Biochemist: The binder covers a patch of strands and neighbouring loops on MinC, the septum site-determining protein from Bacillota.

The target sequence is: MTRETVNNSSSTKPSVDSGFPIELEGLVDDNTILVQRTLRSGQSICHDGNVVVMGDVNPGAEIVAAGNIIVMGALRGVVHAGAQGDNDALVLAFRLRPTQLRIANHITRPPEEEESDPDYPEVARIKNDVVTIETFNAQMK

The starting minibinder, 66 residues long, is: MSKLLKVFKNVLRVLIRRYDYLKNGEYDYDDNNIYFDGDDVSDDELIEILSKAIKFFKKMIKYLEQ

This is the structural model for those sequences.
């Protein structure tokens, strides 16, 4: 009954204290910044948390994050996730073509890809002490 | 798997809050997020990017939870 349609949800404020607690409340406190533009050559971000870029990261741009790095576009710059030693940090990009990718203390070379252009998001993370890249669009049907 | 799922849920929450702010103009929470606004992306373009990103993370979360 309290699912808003019956009780006049005119108060759409996040009254998380009065409704059913949703686990997402604790997740929002992970110190995430939202970069609402493409990072261009010569631009850099250093953040003590997670970084989400709403655009591309061009060659010559750099991101250093204590947490995760998510790029909603082509990642072609230099990125360092988990920069304070967090081996569980990840890097996600819609097109993962980094100049250099580092997670905690593990550096990987740029992918040796052919001229083909896979259009699926990829996630880099450490598995078994190795930076491993996985594609996330294989079985979305 | 739970670590990846938690990351995706956190990202989704941030995206939805920003999308709602841009669509509705309502700003009721300041979590000190840093927004680097520029001339590269208009609000209409950002809303479209956010909509696509939200759809993507919802699909990934659903996939990871099955």
């Amino acid at each position: 009954m309290t699912r808003e349609t019956v009780n006049n949800s005119s108060s759409t404020k996040p009254s998380v204290d009065s409704g059913f607690p949703i686990e997402l409340e604790g997740l929002v406190d992970d110190n995430t910044i939202l970069v609402q533009r493409t990072l261009r050559s010569g631009q850099s971000i250093c953040h003590d948390g997670n970084v989400v870029v709403m655009g591309d990261v061009n060659p010559g741009a750099e991101i250093v994050a204590a947490g995760n790095i998510i790029v909603m576009g082509a990642l072609r710059g230099v990125v360092h996730a988990g920069a304070q030693g967090d081996n569980d940090a990840l890097v996600l990009a819609f097109r993962l073509r980094p100049t250099q990718l580092r997670i905690a203390n593990h550096i990987t070379r740029p992918p040796e890809e052919e001229e083909s252009d896979p259009d699926y998001p990829e996630v880099a993370r450490i598995k078994n002490d190795v930076v491993t890249i996985e594609t996330f669009n294989a079985q979305m049907k | 798997m739970s670590k990846l799922l938690k990351v995706f849920k956190n990202v989704l929450r941030v995206l939805i809050r920003r999308y709602d702010y841009l669509k509705n103009g309502e700003y009721d929470y300041d979590d000190n997020n840093i927004y680097f606004d520029g001339d590269d992306v208009s609000d209409d373009e950002l809303i479209e990017i956010l909509s696509k990103a939200i759809k993507f993370f919802k699909k990934m979360i659903k996939y990871l939870e099955q």

How does it sit on that surface?

Structural biologist: Two helices lie against a largely hydrophobic face, and a short strand pairs with the target strand containing Leu34. All the structures and effects we discuss come from computational assessment of the interface, with nothing measured experimentally.

Biochemist: What does Asn10→Trp/Gly38→Glu do to the binder?

Structural biologist: Asn10, in the first helix, rests on target Leu27 and Asp30, while loop residue Gly38 grazes target Arg37. The predicted effect is negative. Tryptophan meets target Leu27, Asp29 and Thr32, but glutamate finds no lasting partner. The binder shifts and sheds packing elsewhere, perhaps to accommodate the large ring, though either substitution could be responsible.

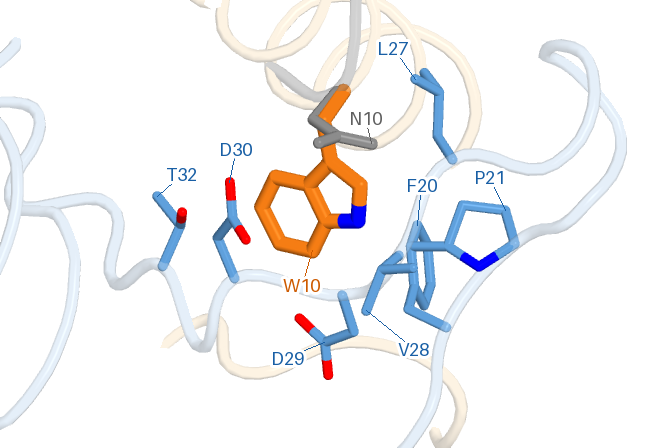
Asn10→Trp near target Leu27, Asp29 and Thr32, with the old binder overlaid on the new pose, the old side chain gray, the new one orange and target residues blue. In every panel, a dashed line is a polar contact in that particular model; some don't hold up in repeat predictions, and the text doesn't count them.

Biochemist: And Asp31→Lys/Asp37→Gln?

Structural biologist: Both lie in loops: Asp31 has no stable contact, and Asp37 hydrogen-bonds to target Gln36. The pair is predicted to be neutral, so we keep the starting design. Lysine also stays free, and glutamine only brushes target Gln36 and Arg37, suggesting that the hydrogen bond contributes little.

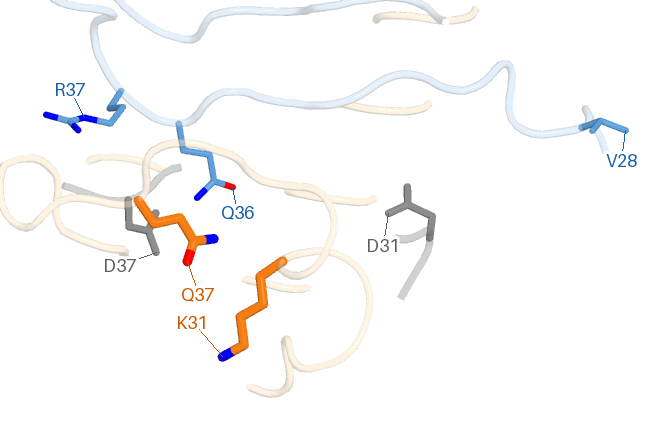
Asp31→Lys/Asp37→Gln with target Val28, Gln36 and Arg37.

Biochemist: What about Asp37→Gln alone?

Structural biologist: This replaces the same partner of target Gln36, and predicted binding is essentially unchanged. Glutamine again makes only glancing contact. The binder moves, gaining packing on target Leu92 and Phe20 while its Asn10 leaves target Leu27, with no evident net benefit.

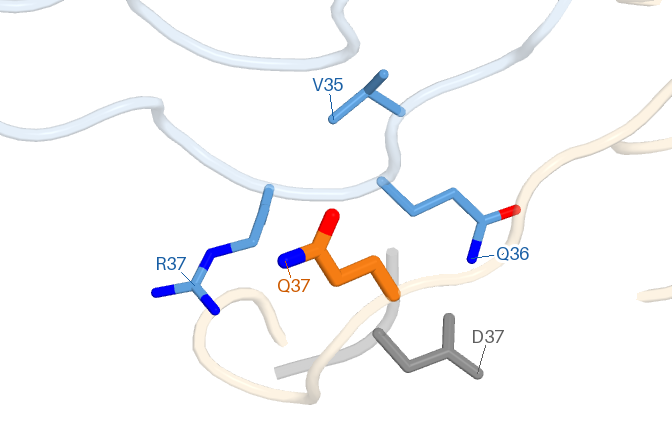
Asp37→Gln beside target Val35, Gln36 and Arg37.

Biochemist: How does Asn10→Ser/Arg13→Gln/Leu46→Tyr/Phe56→Ala fare?

Structural biologist: In the first helix, Asn10 touches target Leu27 and Asp30, and Arg13 target Leu24. In the second, Leu46 touches target Gln36, and Phe56 target Phe94 and Pro121. The modelled interface deteriorates. Tyrosine adds a hydrogen bond to the backbone of target Gln36, but the three smaller side chains make little or no contact, which probably outweighs that gain.

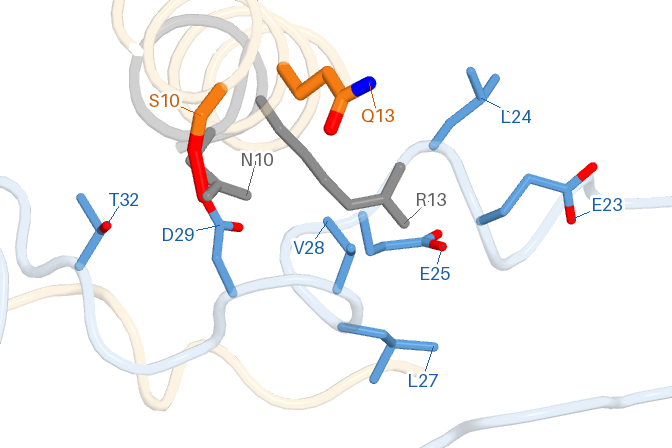
Asn10→Ser/Arg13→Gln near target Leu24, Leu27, Asp29 and Thr32.

Biochemist: What happens with Leu15→Phe?

Structural biologist: Leu15, in the first helix, lies against target Leu34. The substitution is predicted to be advantageous, making this the best design so far and the base for further variants. The ring keeps that contact and reaches target Val52, Met54 and Met72, apparently filling a hydrophobic patch that leucine cannot span. The binder also resettles, with its Asn33 and Tyr35 forming backbone hydrogen bonds to target Thr32.

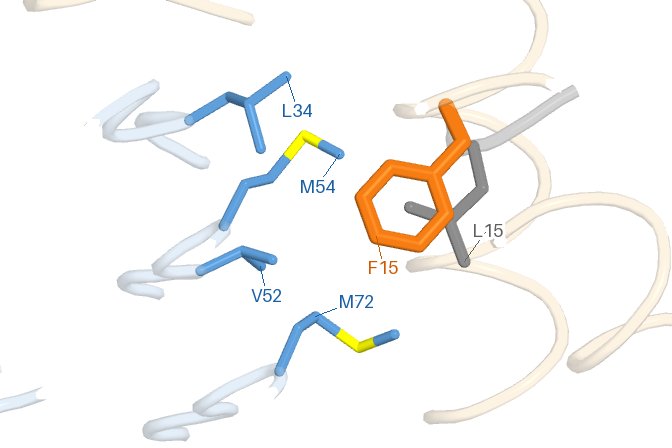
Leu15→Phe with target Leu34, Val52, Met54 and Met72.

Biochemist: And Lys9→Tyr/Val11→Arg on that background?

Structural biologist: Both are in the first helix. Lys9 lies along target Leu24 and Leu27 and hydrogen-bonds to the backbone of target Glu23, while Val11 touches target Ile70. The variant is predicted to be severely damaging, and no reliable bound arrangement emerges. Forcing a long, charged arginine into a hydrophobic site is a plausible cause, although tyrosine may contribute.

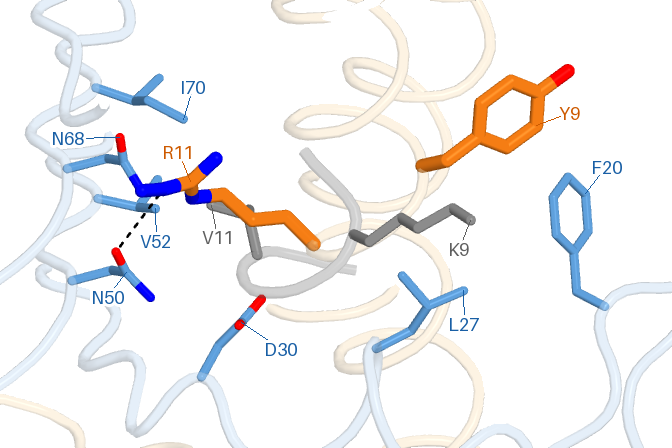
Lys9→Tyr/Val11→Arg with target Leu27, Val52 and Ile70.

Biochemist: What of Arg18→Trp/Gly38→Pro?

Structural biologist: Arg18, in the first helix, leans on target Leu34 and hydrogen-bonds to target Gln36, which the Gly38 backbone now also bonds to. Predicted binding is greatly reduced, and the binder cannot be placed with confidence. Both substitutions could disrupt those bonds, since tryptophan lacks arginine's flexible reach and proline has no backbone amide hydrogen.

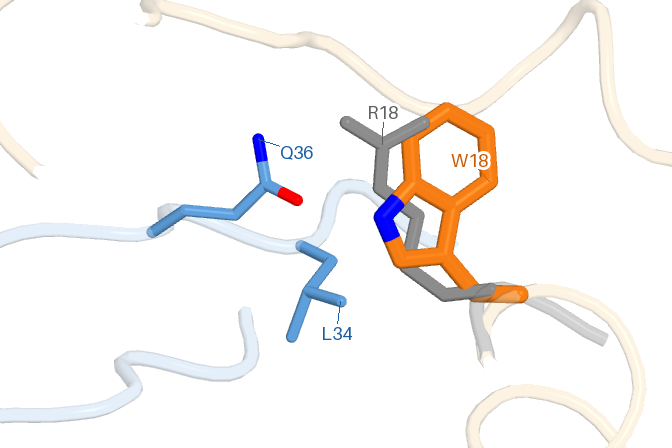
Arg18→Trp near target Leu34 and Gln36, with the variant overlaid on the earlier design's pose.

Biochemist: How about Lys9→Glu/Asp40→Ser/Lys55→Gln/Phe57→Leu?

Structural biologist: Lys9 holds the target loop around Leu24, and loop residue Asp40 touches target Arg37 and forms a salt bridge with target Arg40. In the second helix, Lys55 has no consistent partner, and Phe57 meets target Met72. The predicted effect is strongly negative. There is no trustworthy pose to inspect, but disturbing several separate contacts together may be too costly.

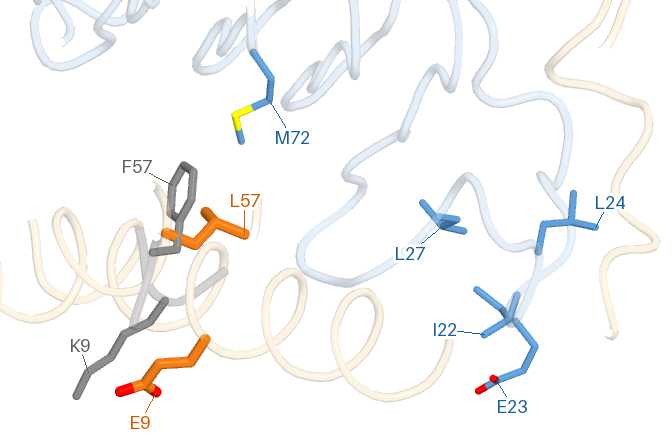
Lys9→Glu/Phe57→Leu with target Glu23, Leu24, Leu27 and Met72.

Biochemist: What does Leu50→Thr do?

Structural biologist: Leu50, in the second helix, sits against target Met54. This substitution is predicted to be deleterious. The shorter, more polar threonine hardly reaches the methionine, and as the binder shifts, its Phe15 leaves target Met72 and the backbone bonds to target Thr32 disappear. Leucine probably helps seat the binder on the hydrophobic patch.

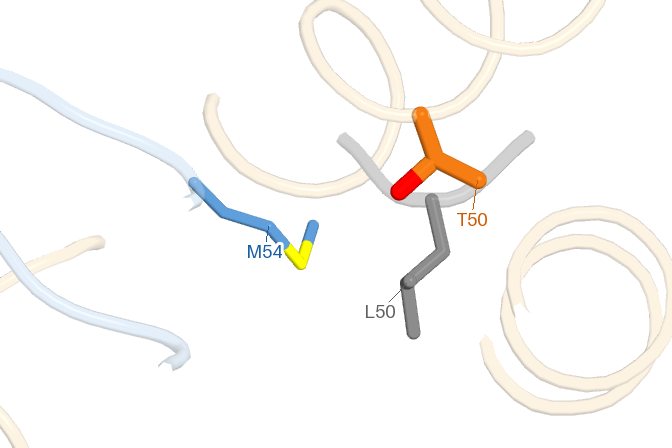
Leu50→Thr beside target Met54.

Biochemist: And Lys9→Glu/Leu64→Phe?

Structural biologist: Lys9 contacts target Glu23, Leu24 and Leu27, and Leu64, late in the second helix, contacts target Phe136. Predicted binding is reduced. Glutamate loses hold of the loop, phenylalanine merely skims target Met140, and binder Lys58 and Ile61 leave target Ile22. A negative charge may suit this acidic loop poorly, but its effect is not isolated.

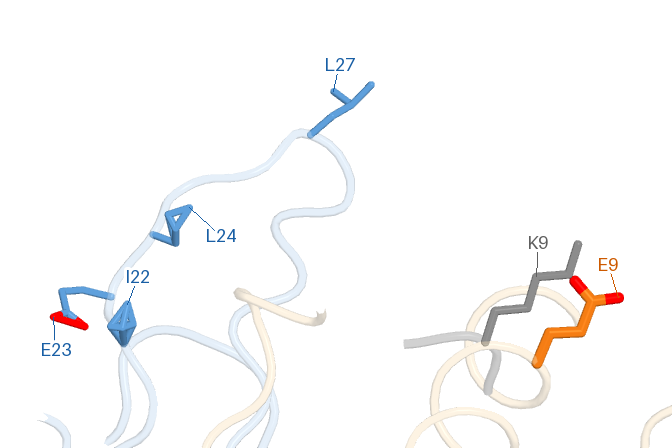
Lys9→Glu near target Ile22, Glu23, Leu24 and Leu27.

Biochemist: What comes of Ala53→Leu?

Structural biologist: Ala53, in the second helix, only grazes target Met54 and Met72. Leucine is predicted to be tolerated, without a clear gain, and is not kept. It packs against both methionines and target Phe94, but binder Lys3 loses its salt bridge and Lys9 its hydrogen bond, so the changes may cancel.

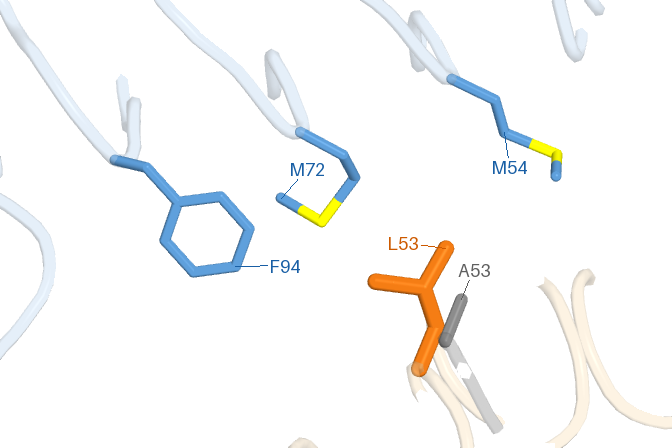
Ala53→Leu with target Met54, Met72 and Phe94.

Biochemist: How does Lys3→Tyr/Leu46→Met fare?

Structural biologist: Lys3, early in the first helix, makes that salt bridge with target Asp88, and Leu46 touches target Gln36. The modelled interface improves, and both substitutions are carried forward. Tyrosine hydrogen-bonds to target Asn68 and lies against target Asn68, Asp88 and Leu90, while methionine reaches target Met54 as well as Gln36. Broader packing seems to repay the lost salt bridge, though neither substitution can take sole credit.

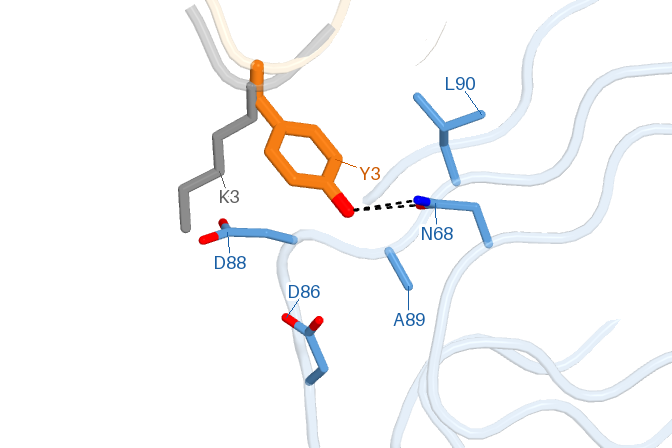
Lys3→Tyr near target Asn68, Asp88 and Leu90.

Biochemist: What about Arg18→Trp/Asp40→Glu?

Structural biologist: Arg18 still engages target Leu34 and Gln36, and Asp40 rests on target Arg37. The pair is predicted to be highly deleterious, leaving no dependable model of the complex. Both variants with Trp18 behave this way, which casts suspicion on the bulky ring, although each carries another substitution.

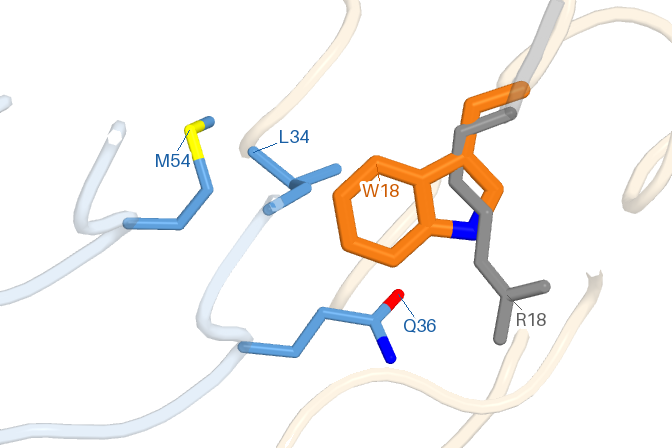
Arg18→Trp near target Leu34, Gln36 and Met54, with the variant superimposed on the earlier design's pose.

Biochemist: And Arg13→His/Asn33→Leu/Phe56→Met/Leu64→Arg?

Structural biologist: Arg13 now forms a salt bridge with target Asp29 and bonds to the backbone of target Leu27. Loop residue Asn33 pairs with target Thr32, Phe56 covers target Phe94 and Pro121, and Leu64 meets target Phe136. Here the predicted effect is negative. Histidine scarcely touches target Leu24, Leu33 pairs with target Leu34 instead, and Met56 retains only target Phe94. Arg64 lands near target Arg125, so charge repulsion may compound the loss of the salt bridge.

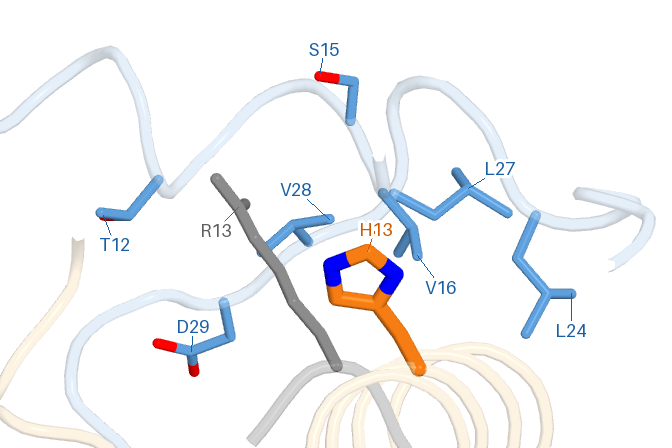
Arg13→His with target Leu24, Leu27 and Asp29.

Biochemist: What happens with Val14→Arg?

Structural biologist: Val14, in the first helix, nestles against target Thr32 and Leu34. The modelled interface deteriorates sharply. Arginine keeps target Leu34 and bonds to the backbone of target Thr32, but the binder shifts, pulling its Tyr3 and Val7 off target Leu90. The site probably lacks room for so long a side chain.

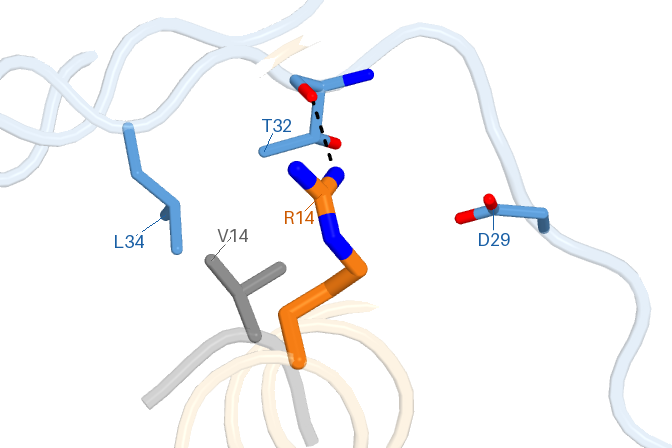
Val14→Arg beside target Asp29, Thr32 and Leu34.

Biochemist: How about Val11→Thr/Asp28→Lys/Ile49→Glu/Phe56→Thr?

Structural biologist: Val11 touches target Ile70, and loop residue Asp28 has no regular partner. In the second helix, Ile49 brushes target Met54, and Phe56 covers target Phe94 and Pro121. The combination is predicted to be beneficial and becomes the best design so far. Thr11, similar in size to valine, contacts target Val52 and Ile70, while Thr56 keeps only target Phe94. Lys28 and Glu49 add no contacts. Backbone pairing also rearranges, with binder Ile34 bonding to target Thr32 and Leu34. That may explain the gain, but no single substitution can be credited.

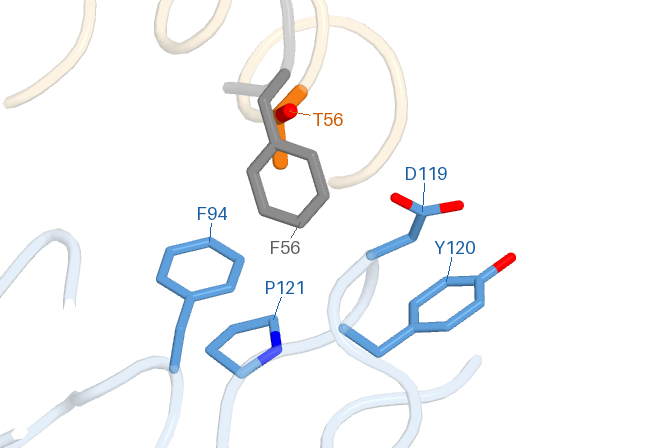
Phe56→Thr near target Phe94, Tyr120 and Pro121.

Biochemist: What does Arg18→Gln/Asn32→Pro do?

Structural biologist: Arg18 touches target Leu34 and Gln36, hydrogen-bonding to the latter, and loop residue Asn32 skims target Asp30 and Asn31. The variant is predicted to be damaging. Glutamine preserves arginine's contacts, whereas proline makes no lasting ones, and binder Ile34 loses its backbone bond to target Thr32. This suggests that proline distorts the approach to the strand.

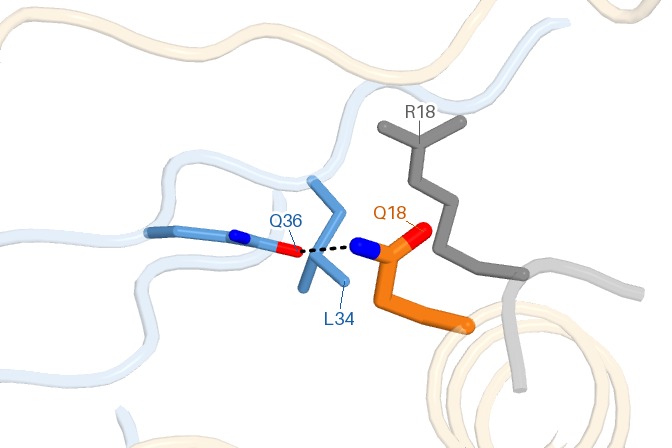
Arg18→Gln with target Leu34 and Gln36.

Biochemist: And Asp40→Glu/Met46→Asp?

Structural biologist: Asp40 forms a salt bridge with target Arg40, and Met46 lies across target Gln36 and Met54. Predicted binding is reduced. Glu40 loses the bridge despite keeping the charge, Asp46 retains only target Gln36, and the backbone pairing of binder Ile34 is lost. Side-chain length may matter at position 40, and a carboxylate is probably a poor neighbour for the target methionine.

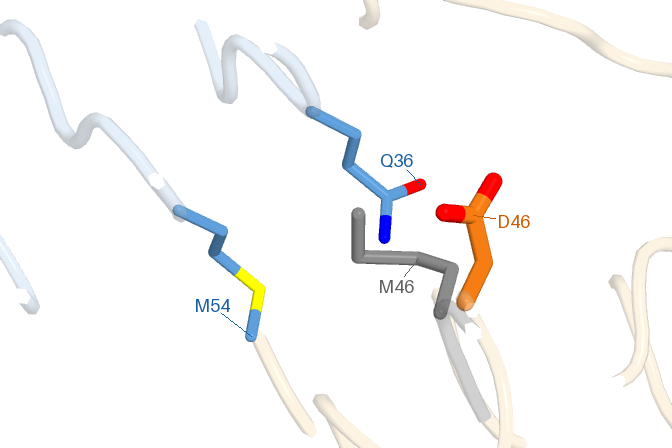
Met46→Asp beside target Gln36 and Met54.

Biochemist: What about Asn32→Pro/Gly38→Pro?

Structural biologist: These flank the binder strand, with Asn32 lightly touching target Asp30 and Asn31, and Gly38 target Gln36 and Arg37. The modelled interface deteriorates. Pro32 just reaches target Ile33, Pro38 has no stable contact, and binder Ile34 gives up its backbone bonds as Asn33 pairs with target Leu34. Stiffer loops probably push the strand out of register.

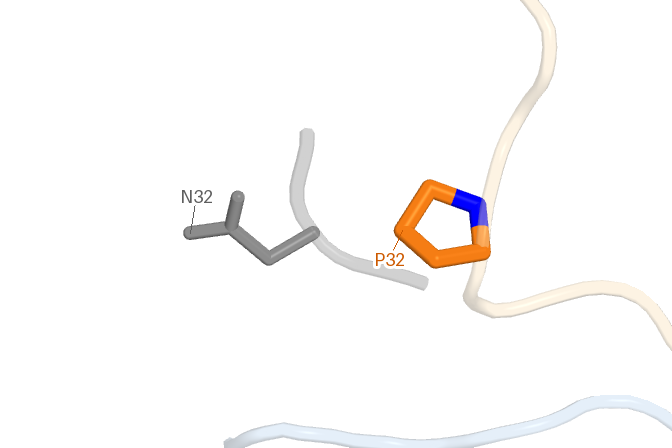
Asn32→Pro with the old binder overlaid on the new pose and no target residue near enough to be drawn.

Biochemist: Which design is best overall?

Structural biologist: The one carrying Lys3→Tyr/Val11→Thr/Leu15→Phe/Asp28→Lys/Leu46→Met/Ile49→Glu/Phe56→Thr. Its predicted binding is greatly improved over the start, and its interface is modelled with confidence.

Its sequence is: MSYLLKVFKNTLRVFIRRYDYLKNGEYKYDDNNIYFDGDDVSDDEMIEELSKAIKTFKKMIKYLEQ

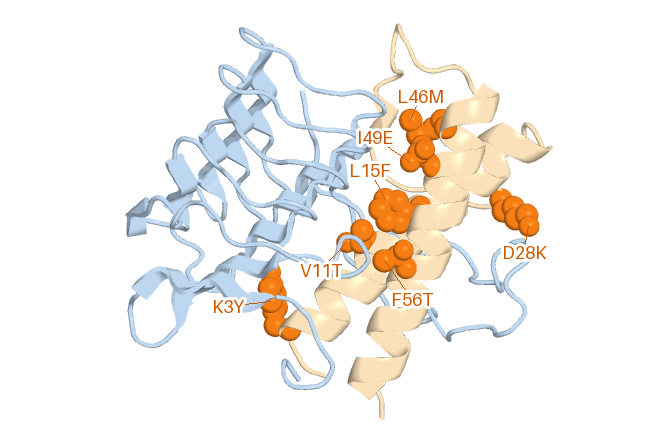
The whole final complex, with the target pale blue, the binder pale orange and side chains that differ from the start as orange spheres.

Biochemist: So what does this target want from a binder?

Structural biologist: The predictions favor hydrophobic coverage of target Leu34, Val52, Met54 and Met72. The clearest evidence supports phenylalanine at binder position 15, leucine at 50 and a compact residue such as valine at 14, whereas extra bulk at 53 brings no net gain. Tyrosine at 3 and methionine at 46 are favored together. Threonine fits at 11 and 56 in combination, so 56 need not be aromatic.

Around that core, the models favor backbone pairing between the binder strand and target Thr32 to Gln36. With less certainty, because these positions change only alongside others, they favor keeping binder Lys9 and Arg13 by the acidic loop, a flexible hydrogen-bond donor at 18, aspartate at 40 and leucine at 64. They argue against arginine at 14 and probably at 11, tryptophan at 18, negative charge at 9 or 46, and proline in the loops flanking the strand.